# A nanobody against an EspG family protein

A tryptophan on a helix is the landmark of this site on the target, an ESAT-6 protein secretion system EspG family protein from Actinomadura. Its broad indole ring offers a surface for packing, and its backbone offers a partner for hydrogen bonds. All structures here are models, and each verdict on binding is predicted from them rather than measured.

Target sequence: MGELMGGFDELPRVRRGPLPSLYAALRRRAPQVATVRPDGGGGLLHVSYRGQEGRVVWDDDREQFAWHSGGSGQIGSDVEKAAELIAWALGARTGPATSG

Starting nanobody: EVQLLESGGGEVQPGGSLRLSCAASGFTVKDNFMSWYRQAPGKQREWVSTINPNGEARYAESVKGRFTISRDNAKNTLYLQMSSLRAEDTAVYYCAKANGVDLYGGPPIPTVDYWGQGTLVTVKP

Co-folded model of the target and the binder:
């Protein structure tokens, strides 16, 4: 516990983990995609749109998002690009990359 | 019965343009992920482009900025507009209908349900 002694985060210097960050990006860029946060640290993000669905994980070894479907499809490590790819794969239109 | 009928291939000089067409029957192009793939002699078949049901396209890096996938929903037809053609674009081009999207190993490798017969594009040296 030495490295985050007081580290409660904030920064952005304080970063969310990868899946919470992707969740936030999906809620912003594609709010029509139903996105369920992992419960209890299960490490999965469930996404769905109009009958298409998927489960997304963070692959610690490769440091990137991936589909959790037995054959692990790579999504990439950039949160905004991952959100765009996921929405596209579900057939959902994305909004702008920024809140502008 | 699902059918995919490609046309528009041919010989072209470097820097030239071609438009490929894929007439579909037995399903609605608008409702599906539709793709173009290509296979050069002696090479593995490679993904070129996919358009999702919402009309948004993604492209292989090697063709970005030069190729445009599109569709005419009234004609139930998929297109690939190719420009700035190069020798390495020589290949048989295949239209494909995906049953869904499986993203194995990178951007989007749809699970191909049906393939067309292919149309040959030859870019002259």
């Amino acid at each position: 516990m030495g490295e985050l002694m007081g580290g409660f985060d904030e920064l952005p210097r304080v970063r969310r983990g990868p899946l919470p960050s992707l969740y936030a990006a999906l809620r912003r860029r594609a709010p029509q995609v139903a996105t369920v946060r992992p419960d209890g640290g299960g490490g999965l993000l469930h996404v769905s749109y109009r009958g298409q669905e998927g489960r997304v994980v963070w692959d610690d070894d490769r440091e990137q998002f991936a589909w959790h479907s037995g054959g692990s499809g790579q999504i990439g490590s950039d949160v905004e690009k991952a959100a765009e790819l996921i929405a596209w794969a579900l057939g959902a239109r994305t909004g702008p990359a920024t809140s502008g | 019965e699902v059918q995919l009928l490609e046309s528009g291939g041919g010989e072209v000089q470097p820097g030239g343009s071609l438009r490929l067409s894929c007439a579909a029957s037995g399903f609605t192009v608008k409702d599906n992920f539709m793709s173009w793939y290509r296979q050069a002699p002696g090479k593995q078949r490679e993904w070129v482009s996919t358009i999702n049901p919402n009309g948004e396209a993604r492209y292989a890096e090697s063709v970005k900025g030069r190729f445009t996938i599109s569709r005419d929903n009234a004609k139930n037809t998929l297109y690939l507009q190719m420009s700035s053609l190069r020798a390495e674009d020589t290949a048989v081009y295949y239209c494909a209908k995906a049953n869904g999207v499986d993203l194995y190993g990178g951007p989007p490798i749809p699970t191909v349900d049906y393939w067309g017969q292919g149309t040959l594009v030859t870019v002259k040296p």

Numbering runs sequentially along each chain and follows no antibody scheme. The tryptophan is target W88. At the start, the binder's CDR2 residues T50, N52 and R58 lie against it, while N52 and the backbone of E56 hydrogen-bond to it. Binder F33 in CDR1 and V101 in CDR3 meet target A89, and binder L103 rests on target W67 and L85. Each candidate is compared with the baseline, the best design so far.

## CDR2 and CDR3 around the helix

The swap E56Y makes the modelled interaction weaker. The glutamate bonds to target W88 through its backbone, which tyrosine could also do in principle, yet the candidate has no reliable placement on the target. A bulky ring may be hard to accommodate here. The starting design remains the baseline.

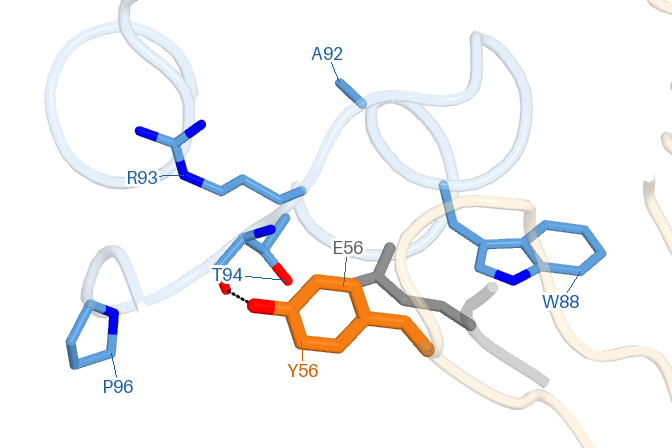
E56Y near target W88, A92 and R93, with the old side chain in gray, the new one in orange and target residues in blue. The close-ups each come from a single predicted structure, whose polar contacts are dashed; the discussion ignores those that don't recur across predictions.

With R58E, L103I and Y104E together, computed binding goes down. In the baseline, these binder positions cover target L85, W88, W67 and G73; where their replacements sit is uncertain. Two new carboxylates may suit this largely nonpolar surface poorly, although no single swap can be blamed.

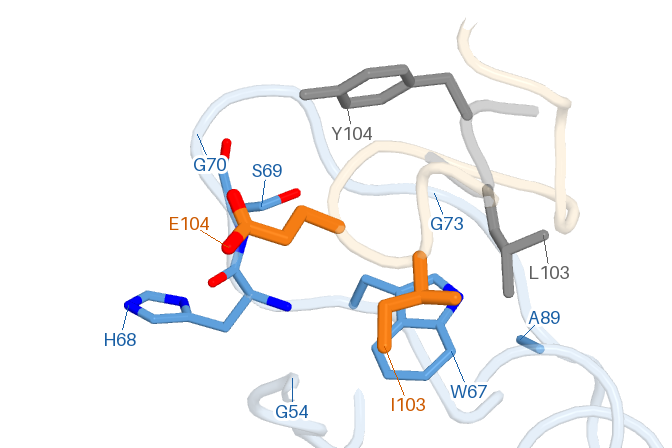
L103I and Y104E laid onto the baseline pose, near target W67, G73 and A89.

The combination of E56A, I109V and T111R is predicted to be helpful. Alanine keeps the backbone hydrogen bond to target W88, and neither CDR3 position, 109 or 111, holds a steady contact before or after. The nanobody shifts, however: its N52 gains packing against target G91 and a bond to the A92 backbone, its N54 gains a backbone bond to target R93, and its V101 leaves target A89. The credit belongs to the set, and all three swaps enter the baseline.

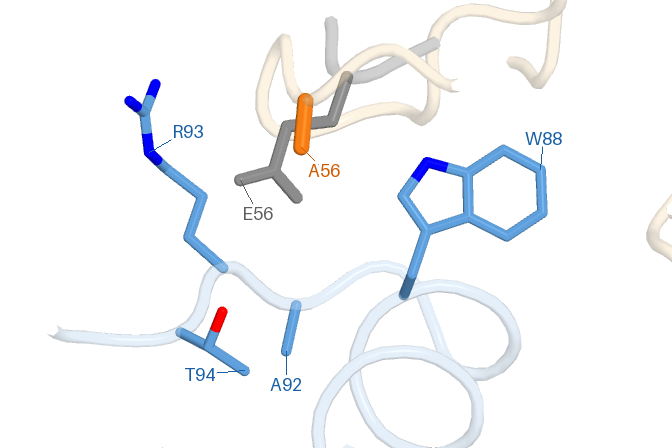
E56A beside target W88, A92 and R93.

## The loop beyond the helix

N54D, in CDR2, makes the modelled interaction much stronger. The asparagine already bonds to target G91 and R93. Aspartate bonds to both as well, adds a hydrogen bond to target Y49, and nestles against Y49, G91, A92 and R93. The two side chains are nearly the same size, so the advantage probably comes from the carboxylate, a good hydrogen-bond acceptor in a region flanked by arginines.

Nearby, binder D31 gains a salt bridge to target R50, binder P53 settles against that same arginine, and binder A56 meets target R93. Binder L103 gives up backbone bonds to target S72 and G73. N54D is carried forward.

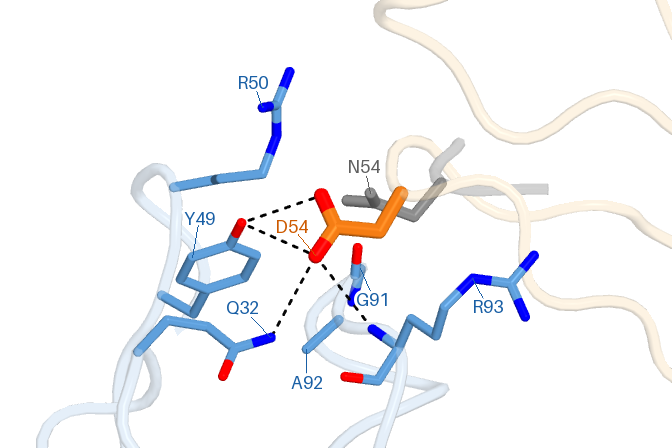
N54D among target Q32, Y49, R50, G91, A92 and R93.

N52Q sends computed binding sharply down. The binder's asparagine hydrogen-bonds to the backbone of target W88 and A92 while fitting against W88 and G91. Glutamine carries the same amide one methylene farther out, and the model finds no dependable pose for it. Reach appears to matter, perhaps because backbone partners have little freedom to adjust.

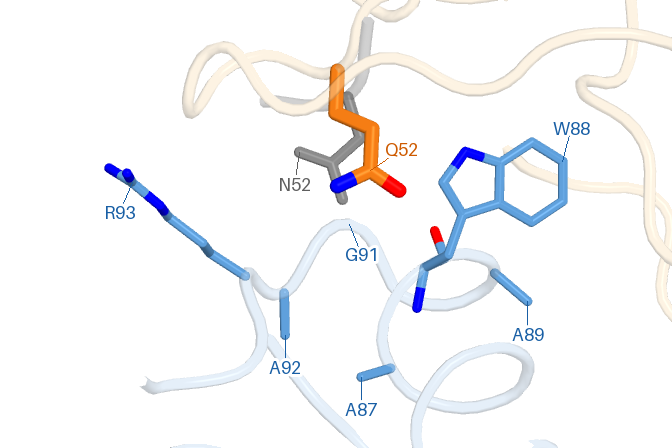
N52Q beside target W88, G91 and A92.

N52E is also predicted to be very harmful. No trustworthy arrangement replaces the asparagine's bonds to the target backbone. Glutamate combines extra length with a negative charge and, when ionized, cannot donate a hydrogen bond to a carbonyl, any of which could contribute.

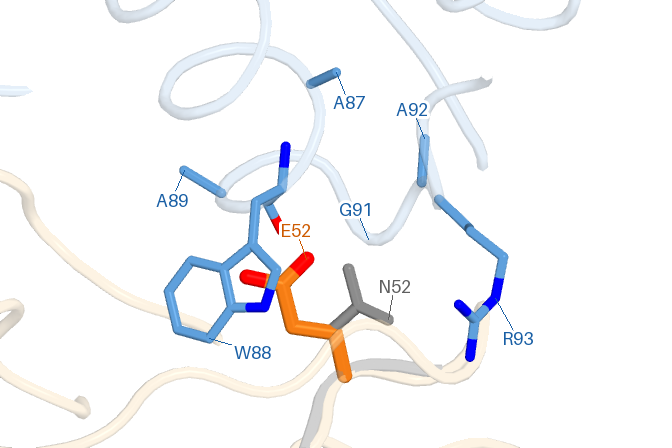
N52E superimposed on the baseline pose, with target W88, G91 and A92.

## The tryptophan face and the neighbouring strand

When R58W, P108Y and R111N are combined, the modelled interaction gets much weaker. Binder R58 and P108 both lean on target W88 in the baseline, while binder R111 only grazes target Q52. Two large rings might crowd the tryptophan, but the candidate's pose is unresolved and the three effects cannot be separated.

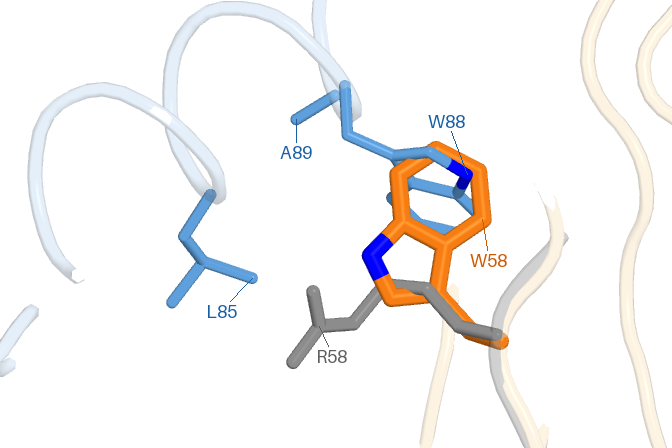
R58W laid onto the baseline pose, beside target L85, W88 and A89.

P53Q, A57G and N99T together leave computed binding about level. Glutamine covers target R50 and G91 as proline does, and binder position 57 still just brushes target W88. Threonine at 99 turns a faint contact with target Q52 into a backbone hydrogen bond, with no net benefit to the set. These swaps are not kept.

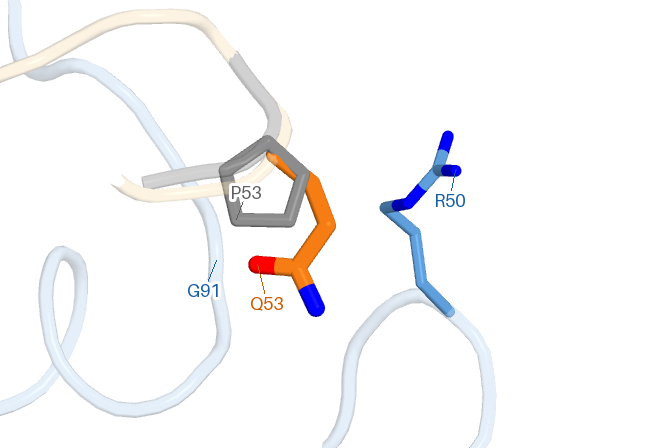
P53Q next to target R50 and G91.

## The end of the helix

Computed binding falls steeply with N52L. Leucine is branched like asparagine and fairly close in size, but its side chain cannot hydrogen-bond to the backbone of target W88 or A92. The candidate finds no convincing pose, which suggests that nonpolar packing cannot stand in for those bonds.

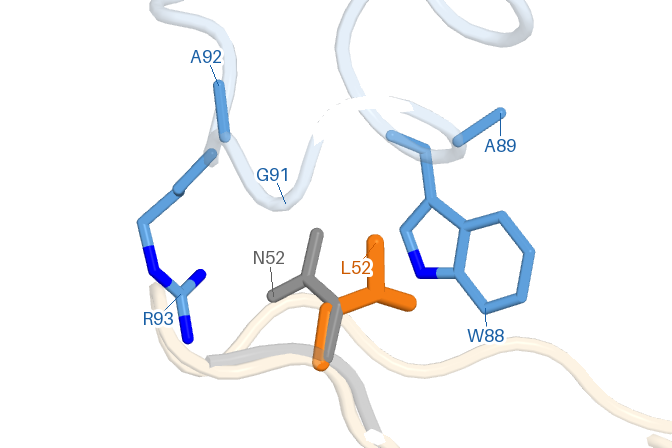
N52L overlaid on the baseline pose, near target W88, G91 and A92.

A candidate carrying D31Y, F33R and N52Y has a far weaker modelled interaction. It removes the binder's salt-bridge partner for target R50, the phenyl ring on target A89 and G91, and the amide at position 52. Its own contacts are uncertain. Losing the asparagine could be enough to explain the result, so little can be concluded about either CDR1 swap.

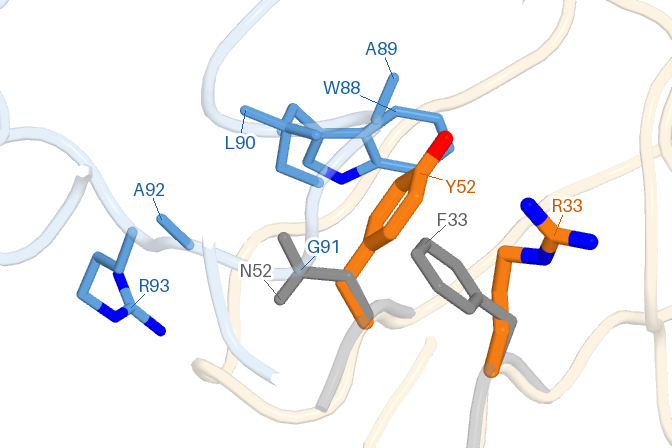
N52Y and F33R laid onto the baseline pose, along target W88, A89, G91 and A92.

## The nonpolar patch and its rim

F33V, R58M and G105T are jointly predicted to be very harmful. In the baseline, binder F33 covers target A89 and G91, binder R58 lies on target L85 and W88, and binder G105 shares a backbone hydrogen bond with target Q74. Valine has less reach, methionine lacks the guanidinium group, and threonine restricts a backbone more than glycine does. Without a reliable pose, each remains a possible cause.

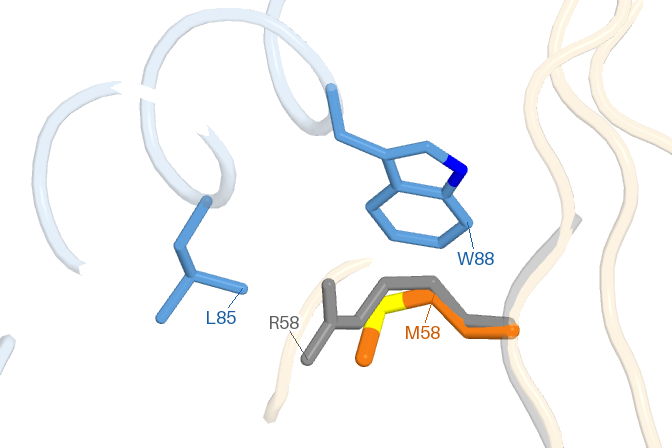
R58M superimposed on the baseline pose, with target L85 and W88.

On its own, L103I in CDR3 is predicted to be harmless. Leucine touches target W67, L85 and A89, whereas isoleucine keeps only A89, so the other contacts seem dispensable in this setting. That points tentatively to the glutamates in the earlier candidate containing L103I, although its baseline differs. Leucine stays.

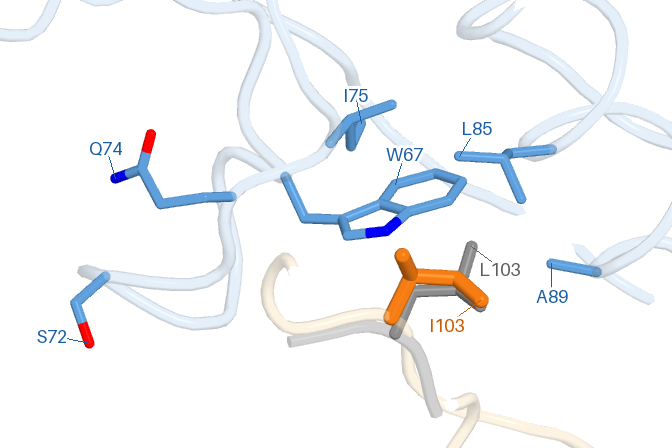
L103I near target W67, L85 and A89.

V101L makes little difference to computed binding. Either side chain rests on target W88 and A89, so there appears to be room for an extra carbon. Binder L103 loses touch with target L85 and A89, and binder Y104 with target S72, at no evident net cost. The baseline keeps valine.

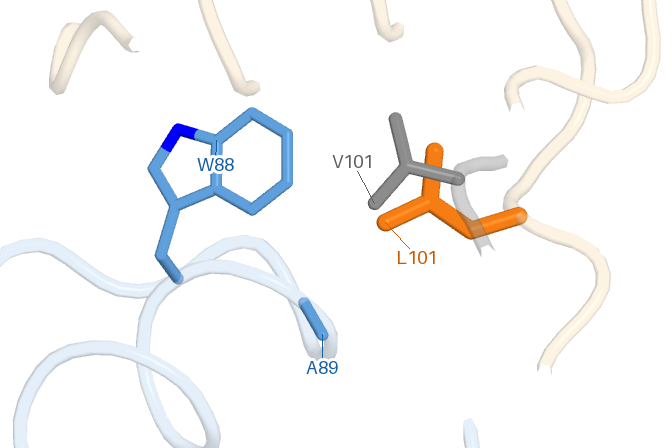
V101L against target W88 and A89.

## Polar contacts on the loop and strand

With N52D, the modelled interaction gets much weaker. Aspartate preserves the asparagine's size and shape but replaces its donor NH2 with a charged oxygen, and the nanobody no longer has a well-defined position. The backbone around target W88 and A92 probably requires a donor at just this reach. The same chemical swap thus has opposite predicted effects at binder positions 52 and 54.

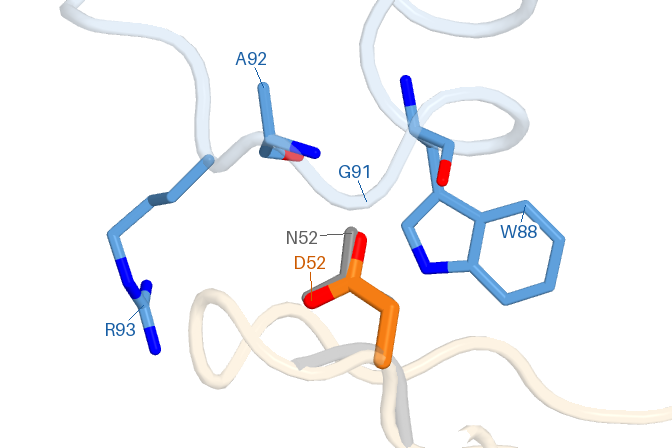
N52D laid onto the baseline pose, beside target W88, G91, A92 and R93.

R111H, in CDR3, lowers computed binding. Arginine makes a glancing contact with target Q52, and the shorter histidine makes no lasting contact at all. Binder F33 gains packing against target W88, while binder L103 loses target W67. These small changes do not clearly explain the decline, and arginine is retained.

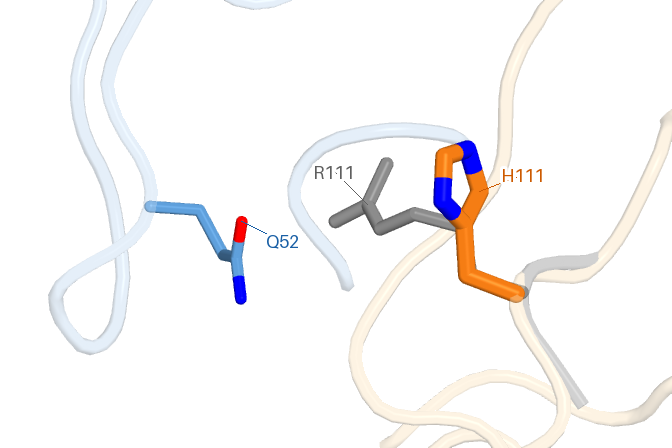
R111H with target Q52.

Computed binding goes up with P53Y. Proline touches target R50 and G91; tyrosine keeps both, extends to target Y49 and Q52, and hydrogen-bonds to Q52. That target glutamine also gains packing from binder F33 and a hydrogen bond from binder R111, while binder G105 loses its backbone bond to target Q74. A broad ring with a polar tip seems to bridge loop and strand in a way that neither proline nor the earlier glutamine does. The swap is kept.

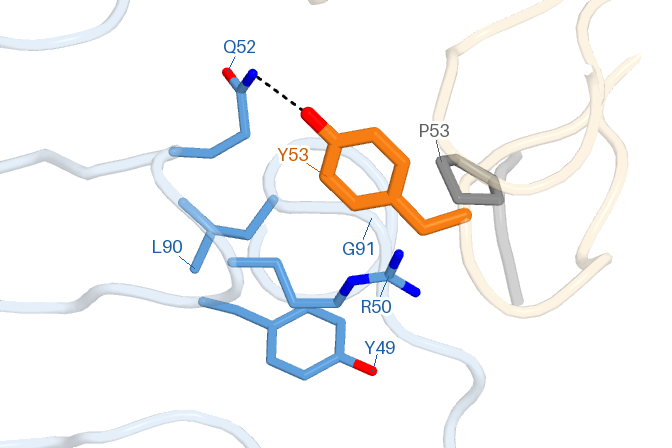
P53Y among target Y49, R50, Q52 and G91.

## The whole interface

The best design carries P53Y, N54D, E56A, I109V and T111R. Its predicted binding is far stronger than that of the start, and its interface is modelled with confidence.

Final sequence: EVQLLESGGGEVQPGGSLRLSCAASGFTVKDNFMSWYRQAPGKQREWVSTINYDGAARYAESVKGRFTISRDNAKNTLYLQMSSLRAEDTAVYYCAKANGVDLYGGPPVPRVDYWGQGTLVTVKP

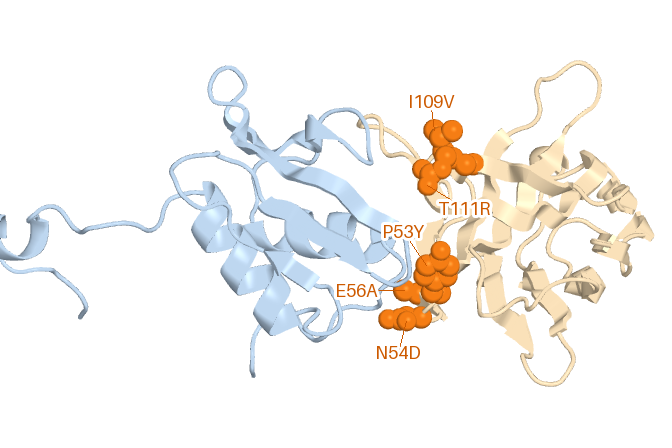
The final complex, with the target in pale blue, the binder in pale orange and the side chains that differ from the start as orange spheres.

The predictions favor a binder whose CDR2 grips the end of the target's W88 helix and the following loop, G91 to R93. Three adjacent binder positions carry that grip. Position 52 needs asparagine, a short neutral amide that bonds to the target backbone. Position 53 does best with tyrosine, which reaches target Y49 and Q52. Position 54 prefers aspartate, which in the final model bonds to target Q32, Y49 and the loop backbone.

Around this core, the favored design keeps a small residue at binder position 56, arginine at 111, and D31 opposite target R50, with binder F33, R58 and P108 packed around the helix. Support for most of these comes from contacts and combined swaps. Binder positions 101 and 103 each tolerate a similar aliphatic side chain. The predictions argue most firmly against lengthening, charging or removing the amide at 52, and also against tyrosine at 56, histidine at 111, and the combinations that replace R58 along with other residues at the interface.